Target, the flavin-binding protein dodecin from Bacteroidota: MSVLKVIELMGNSTESFEKAVENVISQASKTVNNIKSVYIQDMQVTVEDNLIVQYRVTTKVTFEISMQEAF

Starting design, a 77-residue minibinder: SLAEELREEKIGAYMAAIRFNIRQRFGDSMSEEEFERLMRKIREALRRSGDPEELFDKLVTGSNAEIIELMKKILAQ

Here is the predicted structure of the unmutated complex.
Amino acid sequence: MSVLKVIELMGNSTESFEKAVENVISQASKTVNNIKSVYIQDMQVTVEDNLIVQYRVTTKVTFEISMQEAF
Amino acid sequence: SLAEELREEKIGAYMAAIRFNIRQRFGDSMSEEEFERLMRKIREALRRSGDPEELFDKLVTGSNAEIIELMKKILAQ
Repeated sequence: MSVLKVIELMGNSTESFEKAVENVISQASKTVNNIKSVYIQDMQVTVEDNLIVQYRVTTKVTFEISMQEAF
Repeated sequence: SLAEELREEKIGAYMAAIRFNIRQRFGDSMSEEEFERLMRKIREALRRSGDPEELFDKLVTGSNAEIIELMKKILAQ
């Protein structure tokens, strides 16, 4: 039996929103299995001296977990 | 302008998520060349859309049947 778990991950990049999303996907893929979807909930920038400093994305990552068998 | 830059940046973010989600659902049913052609067509559709967030939402949260129908429509353009 499997269950879906949703986690909220915030990605950052000094380059672009696209890179910020790619950073979330890359990191999530290394730490969880069976990612079912990545949804972008929000996009924002941080600003310093009237310049964009960081591109930030808030995502919901959905993945499948299996029943654990500890040994 | 900043507004135009942000629109292109948002489309880029949508494309990163769309690429992952479409590959997860349908990647086994198409060649890499077909997949990359589809991605180019989707990016063009987002650029033309009056509501790219709505198109993104449909492509990620829709049923398989709904997404397939939408992809066929996009490819026909």

The site on the target spans a helix (F17, E18, V21, E22, I25), strands (K36 through M43, V45, I52, Y55) and loop residues E15, S16 and I35. The binder lays helix 1 across it, with helices 2 and 3 also making contact. Nothing here was measured: all structures and binding effects are computational predictions. Each mutant is made from, and compared with, the best design so far, called the parent.

Q: How does the E9Q mutant bind compared with the parent?

A: It is predicted to bind more tightly. In binder helix 1, E9 lies against target S16, F17 and Y55 and hydrogen-bonds to the F17 backbone. Q9 keeps all but the Y55 contact, so new contacts don't explain the gain. Removing a negative charge near target E15 and E18 may ease repulsion. E9Q is carried forward.

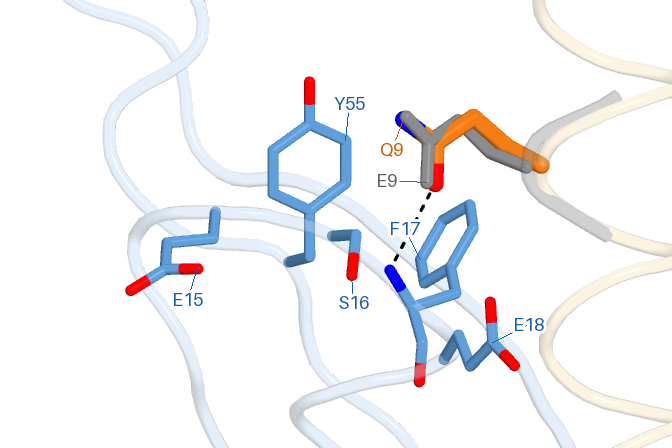
E9Q near target S16, F17 and Y55, with the old side chain gray, the new one orange and target residues blue. Only one of the repeated predictions is pictured each time, with dashes for its possible hydrogen bonds; the text follows the consensus of the predictions, so the two can differ.

Q: What happens to binding in the Y14M mutant?

A: It likely drops sharply. Y14, in binder helix 1, rests on target M43, whereas methionine only grazes target I40. The salt bridge from binder R43 to target E18 also disappears. A broad, rigid ring probably covers M43 in a way that a flexible chain cannot. Y14 stays.

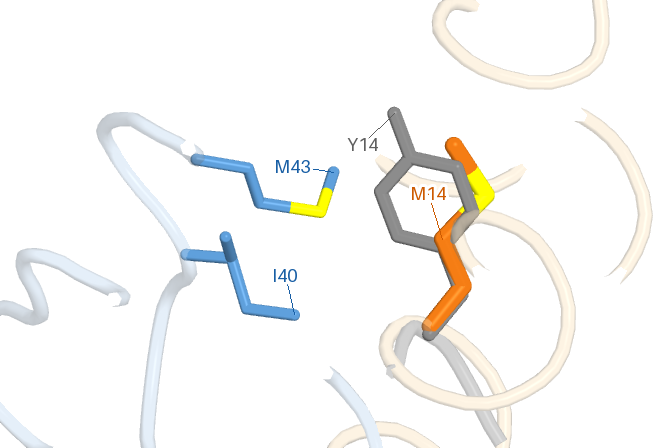
Y14M with target I40 and M43.

Q: What's the likely effect of E53R?

A: Likely a gain in binding. E53, in binder helix 3, has no lasting contact with the target. Arginine hydrogen-bonds to target Y39 and the backbone of I40 and Q41, and binder D57 now leans on Y39 too. A long hydrogen-bond donor seems well suited to the carbonyls along this strand. E53R joins the parent.

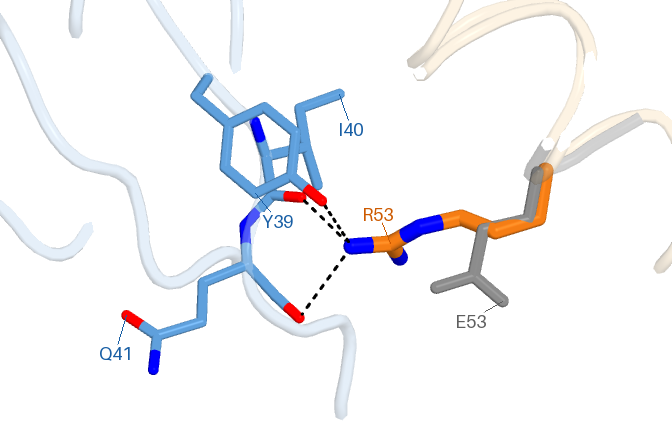
E53R with target Y39, I40 and Q41.

Q: Is the A13N mutant a stronger or a weaker binder?

A: Much weaker, by prediction. A13, in binder helix 1, nestles against target F17 and M43. With asparagine, the binder cannot be placed reliably on the target. A larger, polar group probably does not fit this close, hydrophobic spot. The parent stands.

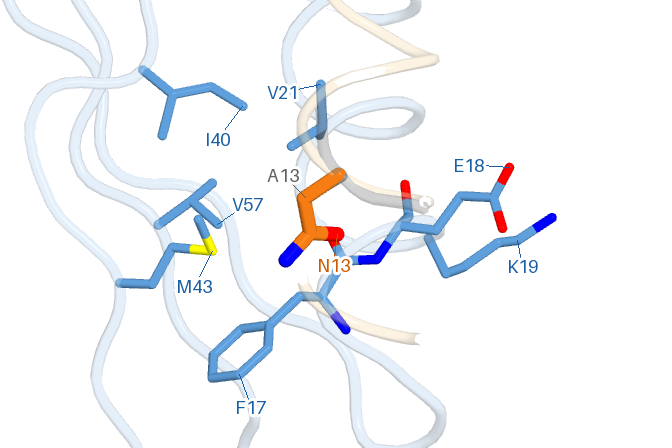
A13N laid onto the parent's pose, near target F17, V21, I40 and M43.

Q: Can you tell me whether L6A helps or harms the interface?

A: Binding likely suffers. L6, early in binder helix 1, only brushes target F17, and alanine loses even that touch. Leucine may shelter the edge of the ring, though so light a contact is an incomplete explanation. L6 is kept.

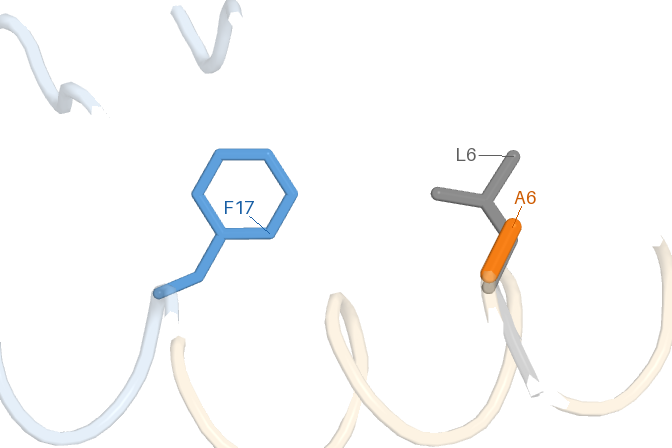
L6A beside target F17.

Q: In short, what do L6N, Q9E, F20I and N21F together mean for binding?

A: Greatly reduced binding is predicted, with no dependable model of the complex. All lie in binder helix 1. In the parent, L6 and Q9 meet target F17, F20 covers target I25, I35 and V38, and N21 touches target S37 and hydrogen-bonds to the V38 backbone. Phenylalanine's side chain cannot make that bond and isoleucine has less reach than F20, but no single mutation can be blamed. None is kept.

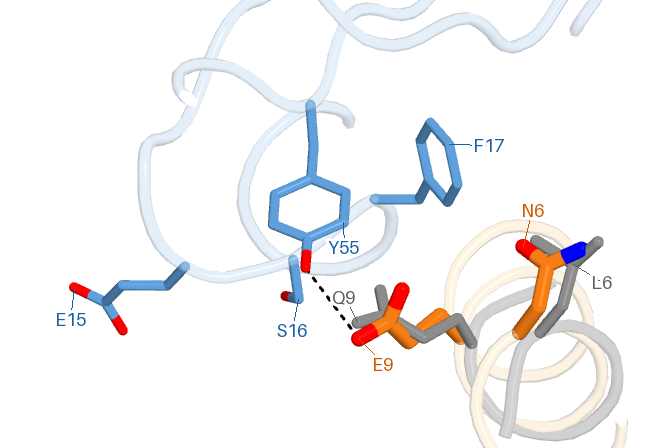
Q9E and L6N near target S16, F17 and Y55.

Q: How does the F56L mutant bind relative to the parent?

A: It is expected to bind far more weakly. F56, in binder helix 3, sits against target Y39 and I40. Leucine holds neither, and binder R53 loses its hydrogen bond to the target Q41 backbone. Leucine is hydrophobic too, so reach and shape probably matter here. F56 remains.

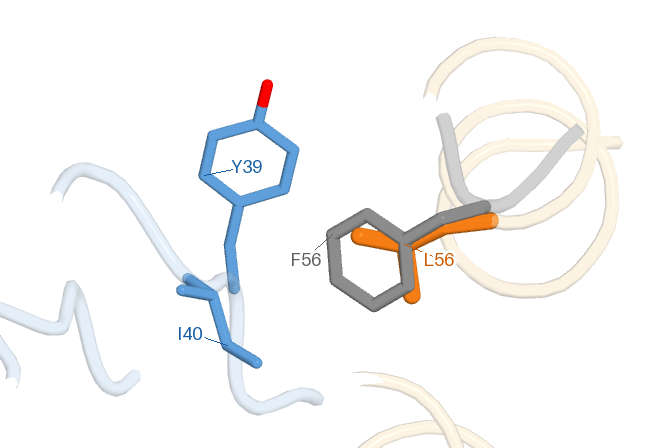
F56L with target Y39 and I40.

Q: What happens to binding with F20M, Q24I, R43Y and R53Y?

A: It likely falls a long way. In binder helix 1, M20 keeps target I25 but gives up I35 and V38, while I24 sits more firmly than glutamine against target I35 and K36. In helix 2, Y43 loses the salt bridge to target E18. In helix 3, Y53 touches and hydrogen-bonds to target Y39 but drops the backbone bonds to I40 and Q41, and binder D57 stops leaning on Y39. The losses at 20 and 53 are plausible causes, though neither is isolated. The parent is unchanged.

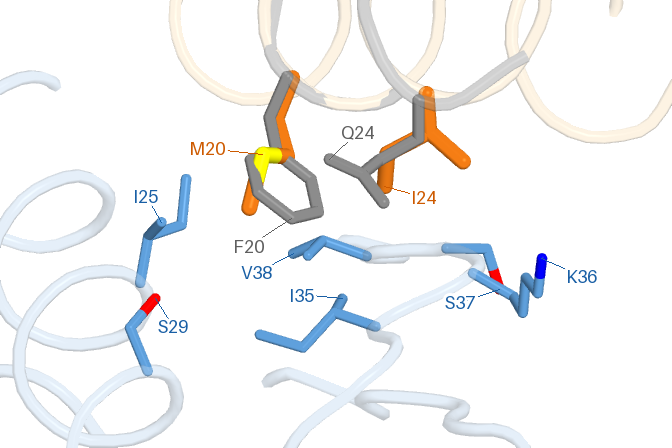
F20M and Q24I with target I25, I35, K36 and V38.

Q: What's the likely effect of G12Q, A13H, A17W and F20S?

A: Likely a large loss, and the binder's placement becomes uncertain. In the parent's helix 1, G12 skims target E18, A13 meets target F17 and M43, A17 meets target I40, and F20 covers the target's I25 patch. The mutant adds bulk where the helix runs close to the target and strips away a large hydrophobic group. Either could be responsible. The set is dropped.

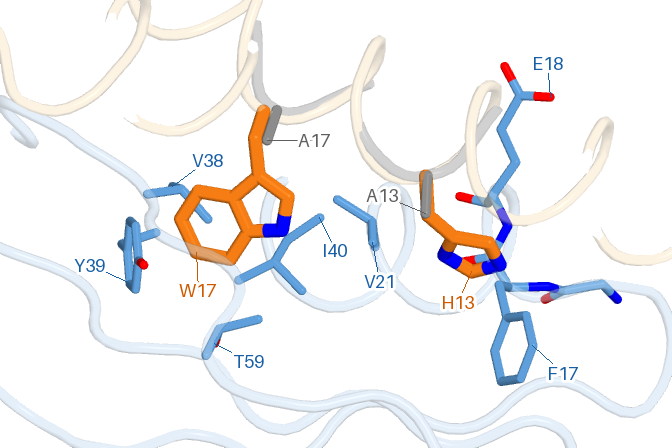
A13H and A17W laid onto the parent's pose, near target F17, V21 and I40.

Q: Is the mutant with Q9E, A16V, R40E and R53E a stronger or a weaker binder?

A: It is predicted to be weaker. Binder E9 keeps its hydrogen bond to the target F17 backbone but no longer nestles against that residue, and E53 loses arginine's hydrogen bonds. Binder position 40, in helix 2, stays clear of the target. The binder's R43 salt bridge and the packing of its D57 against target Y39 also go.

There are additions: binder V16 extends alanine's contact with target V21 to E18 and E22, binder F20 reaches target S37, and binder V60 meets target Y39. Undoing the earlier gains at 9 and 53 probably outweighs these. The parent stays.

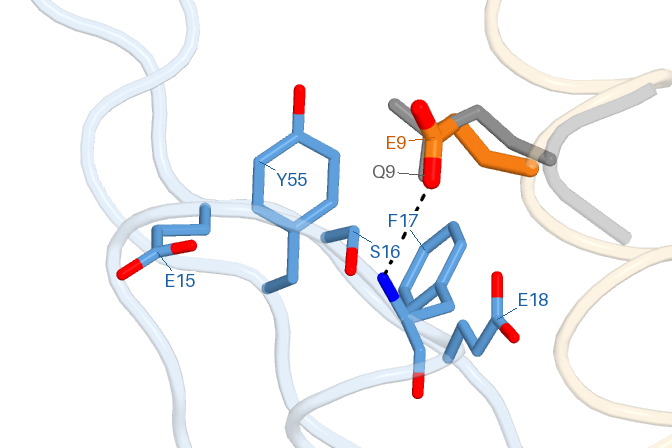
Q9E with target S16, F17 and Y55.

Q: Can you tell me whether R43G helps or harms the interface?

A: Neither, as binding likely holds about level. Glycine removes the salt bridge from binder helix 2 to target E18 and makes no contact of its own. Water may compete well enough for these charges that pairing them adds little. This suggests that losing the bridge was not the main problem in earlier mutants. With no gain, R43 is retained.

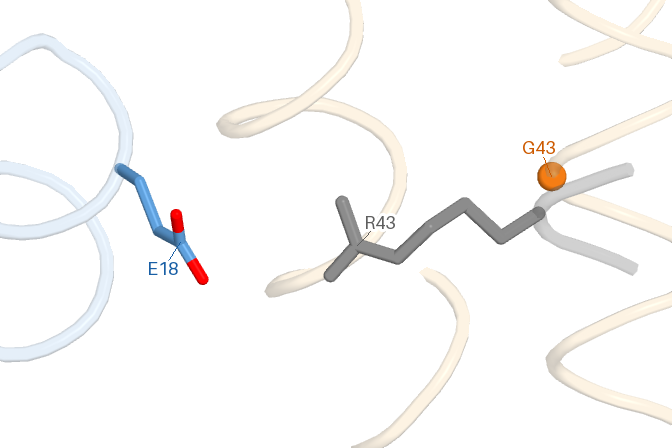
R43G with target E18.

Q: In short, what does A13Q mean for binding?

A: Much reduced binding is expected. Where binder A13 fits against target F17 and M43, glutamine leaves no trustworthy bound arrangement. As with asparagine, the likely trouble is a polar side chain too big for the gap. The mutation is discarded.

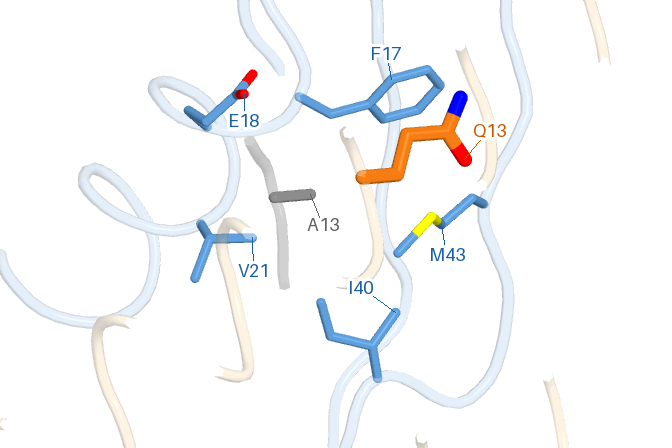
A13Q near target F17, V21, I40 and M43.

Q: How does the mutant with A16K, A17W, F20W and V60I compare with the parent?

A: It is predicted to bind far more weakly, with no reliable docking position. In the parent, binder A16 touches target V21, A17 touches target I40, F20 covers target I25, I35 and V38, and V60 in helix 3 grazes target V38 and Y39. Every replacement is larger, so crowding is a reasonable guess, but the individual effects are unknown. Nothing is carried forward.

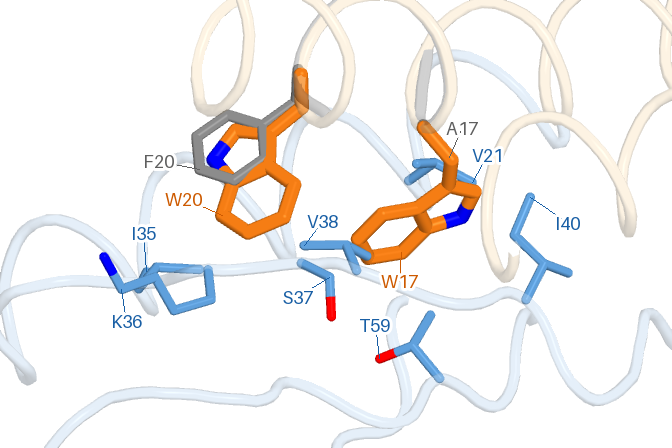
A17W and F20W laid onto the parent's pose, near target V21, I35, V38 and I40.

Q: What happens to binding with A13G, Q24E, D28S and K73E?

A: It likely goes up. Binder G13 trades alanine's contacts with target F17 and M43 for light ones across F17, E18, V21, I40 and M43, and binder A16 gains target E18. Helix 1 may be settling closer. Binder Q24 only skimmed target I35 and K36, whereas E24 lies against K36 and forms a salt bridge with it. Binder positions 28, in a loop, and 73, in helix 4, stay out of contact. The credit cannot be divided, and the whole set enters the parent.

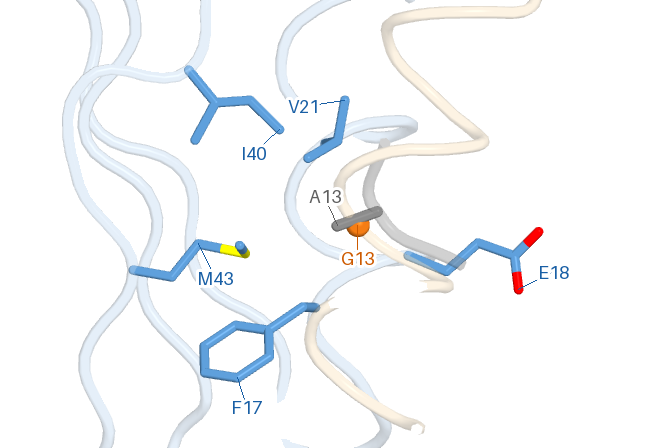
A13G with target F17, E18, V21, I40 and M43.

Q: What's the likely effect of F56M?

A: Likely a loss in binding. Binder M56 keeps phenylalanine's contacts with target Y39 and I40, and binder V60 gains Y39, but binder D57 loses its hydrogen bond to that tyrosine. Methionine preserves contacts that leucine lost, perhaps through its length, yet a flat, rigid ring appears to fit best. F56 stays.

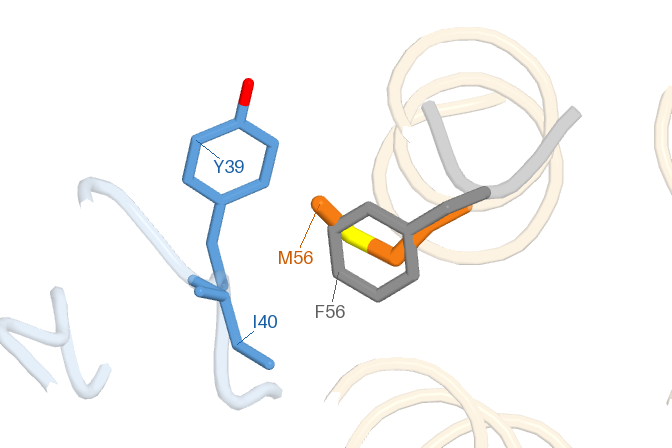
F56M against target Y39 and I40.

Q: Is the mutant with Q9E, K10L, G13A and R53E a stronger or a weaker binder?

A: Far weaker, according to the prediction. Binder E9 loses target Y55. In the same helix, K10 touched target F17 and M43, but leucine keeps only M43. Binder A13 contacts just target F17, binder A16 lets go of target E18, and binder E53 forfeits the bonds to the target I40 and Q41 backbone. Several earlier changes are reversed at once, so the cost of K10L itself is unknown. The parent is kept.

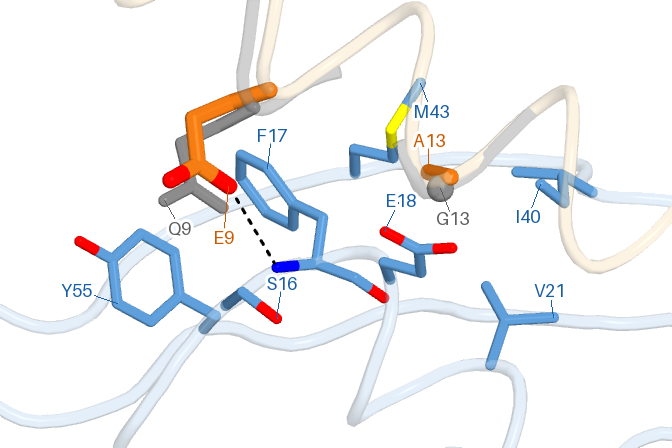
Q9E and G13A with target S16, F17, E18, M43 and Y55.

Q: Can you tell me whether Q9N, G12L, A16G and D57M together help or harm the interface?

A: Binding likely suffers badly, and no convincing complex emerges. Binder N9 may be too short for glutamine's bond to the target F17 backbone, and L12 adds bulk beside target E18. Binder G16 removes the methyl that met target E18 and V21, and M57 cannot reproduce aspartate's hydrogen bond to target Y39. Any of these could contribute, and none is adopted.

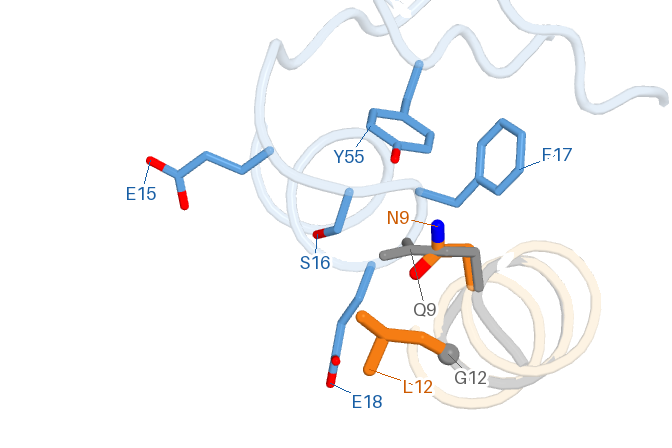
Q9N and G12L laid onto the parent's pose, near target S16, F17, E18 and Y55.

The best design overall carries E9Q, A13G, Q24E, D28S, E53R and K73E. Its interface is modelled with confidence, and it is predicted to bind far better than the starting design.

Final sequence: SLAEELREQKIGGYMAAIRFNIRERFGSSMSEEEFERLMRKIREALRRSGDPRELFDKLVTGSNAEIIELMKEILAQ

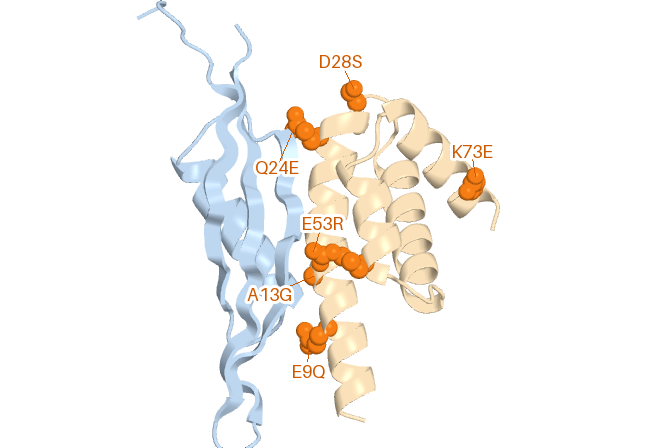
The final complex, with the target pale blue, the binder pale orange and side chains that differ from the start as orange spheres.

For this target, the predictions favor a helix that lies close to target F17, V21, I40 and M43, with glycine or alanine at binder position 13. Single mutations support leucine at binder 6 and neutral glutamine at 9, both beside target F17, and tyrosine at 14 against target M43. In binder helix 3, they support arginine at 53 to bond with the backbone of target I40 and Q41, and phenylalanine at 56 against target Y39 and I40.

Other preferences rest only on combined mutations: small residues at binder 12, 16 and 17, F20 over target I25, I35 and V38, N21 bonding to the target V38 backbone, E24 paired with target K36, and D57 bonding to target Y39. The salt bridge from binder R43 to target E18 appears dispensable. The predictions argue against larger polar residues at binder 13, glutamate at 9 or 53, and trading the rings at 14 or 56 for flexible hydrophobic chains.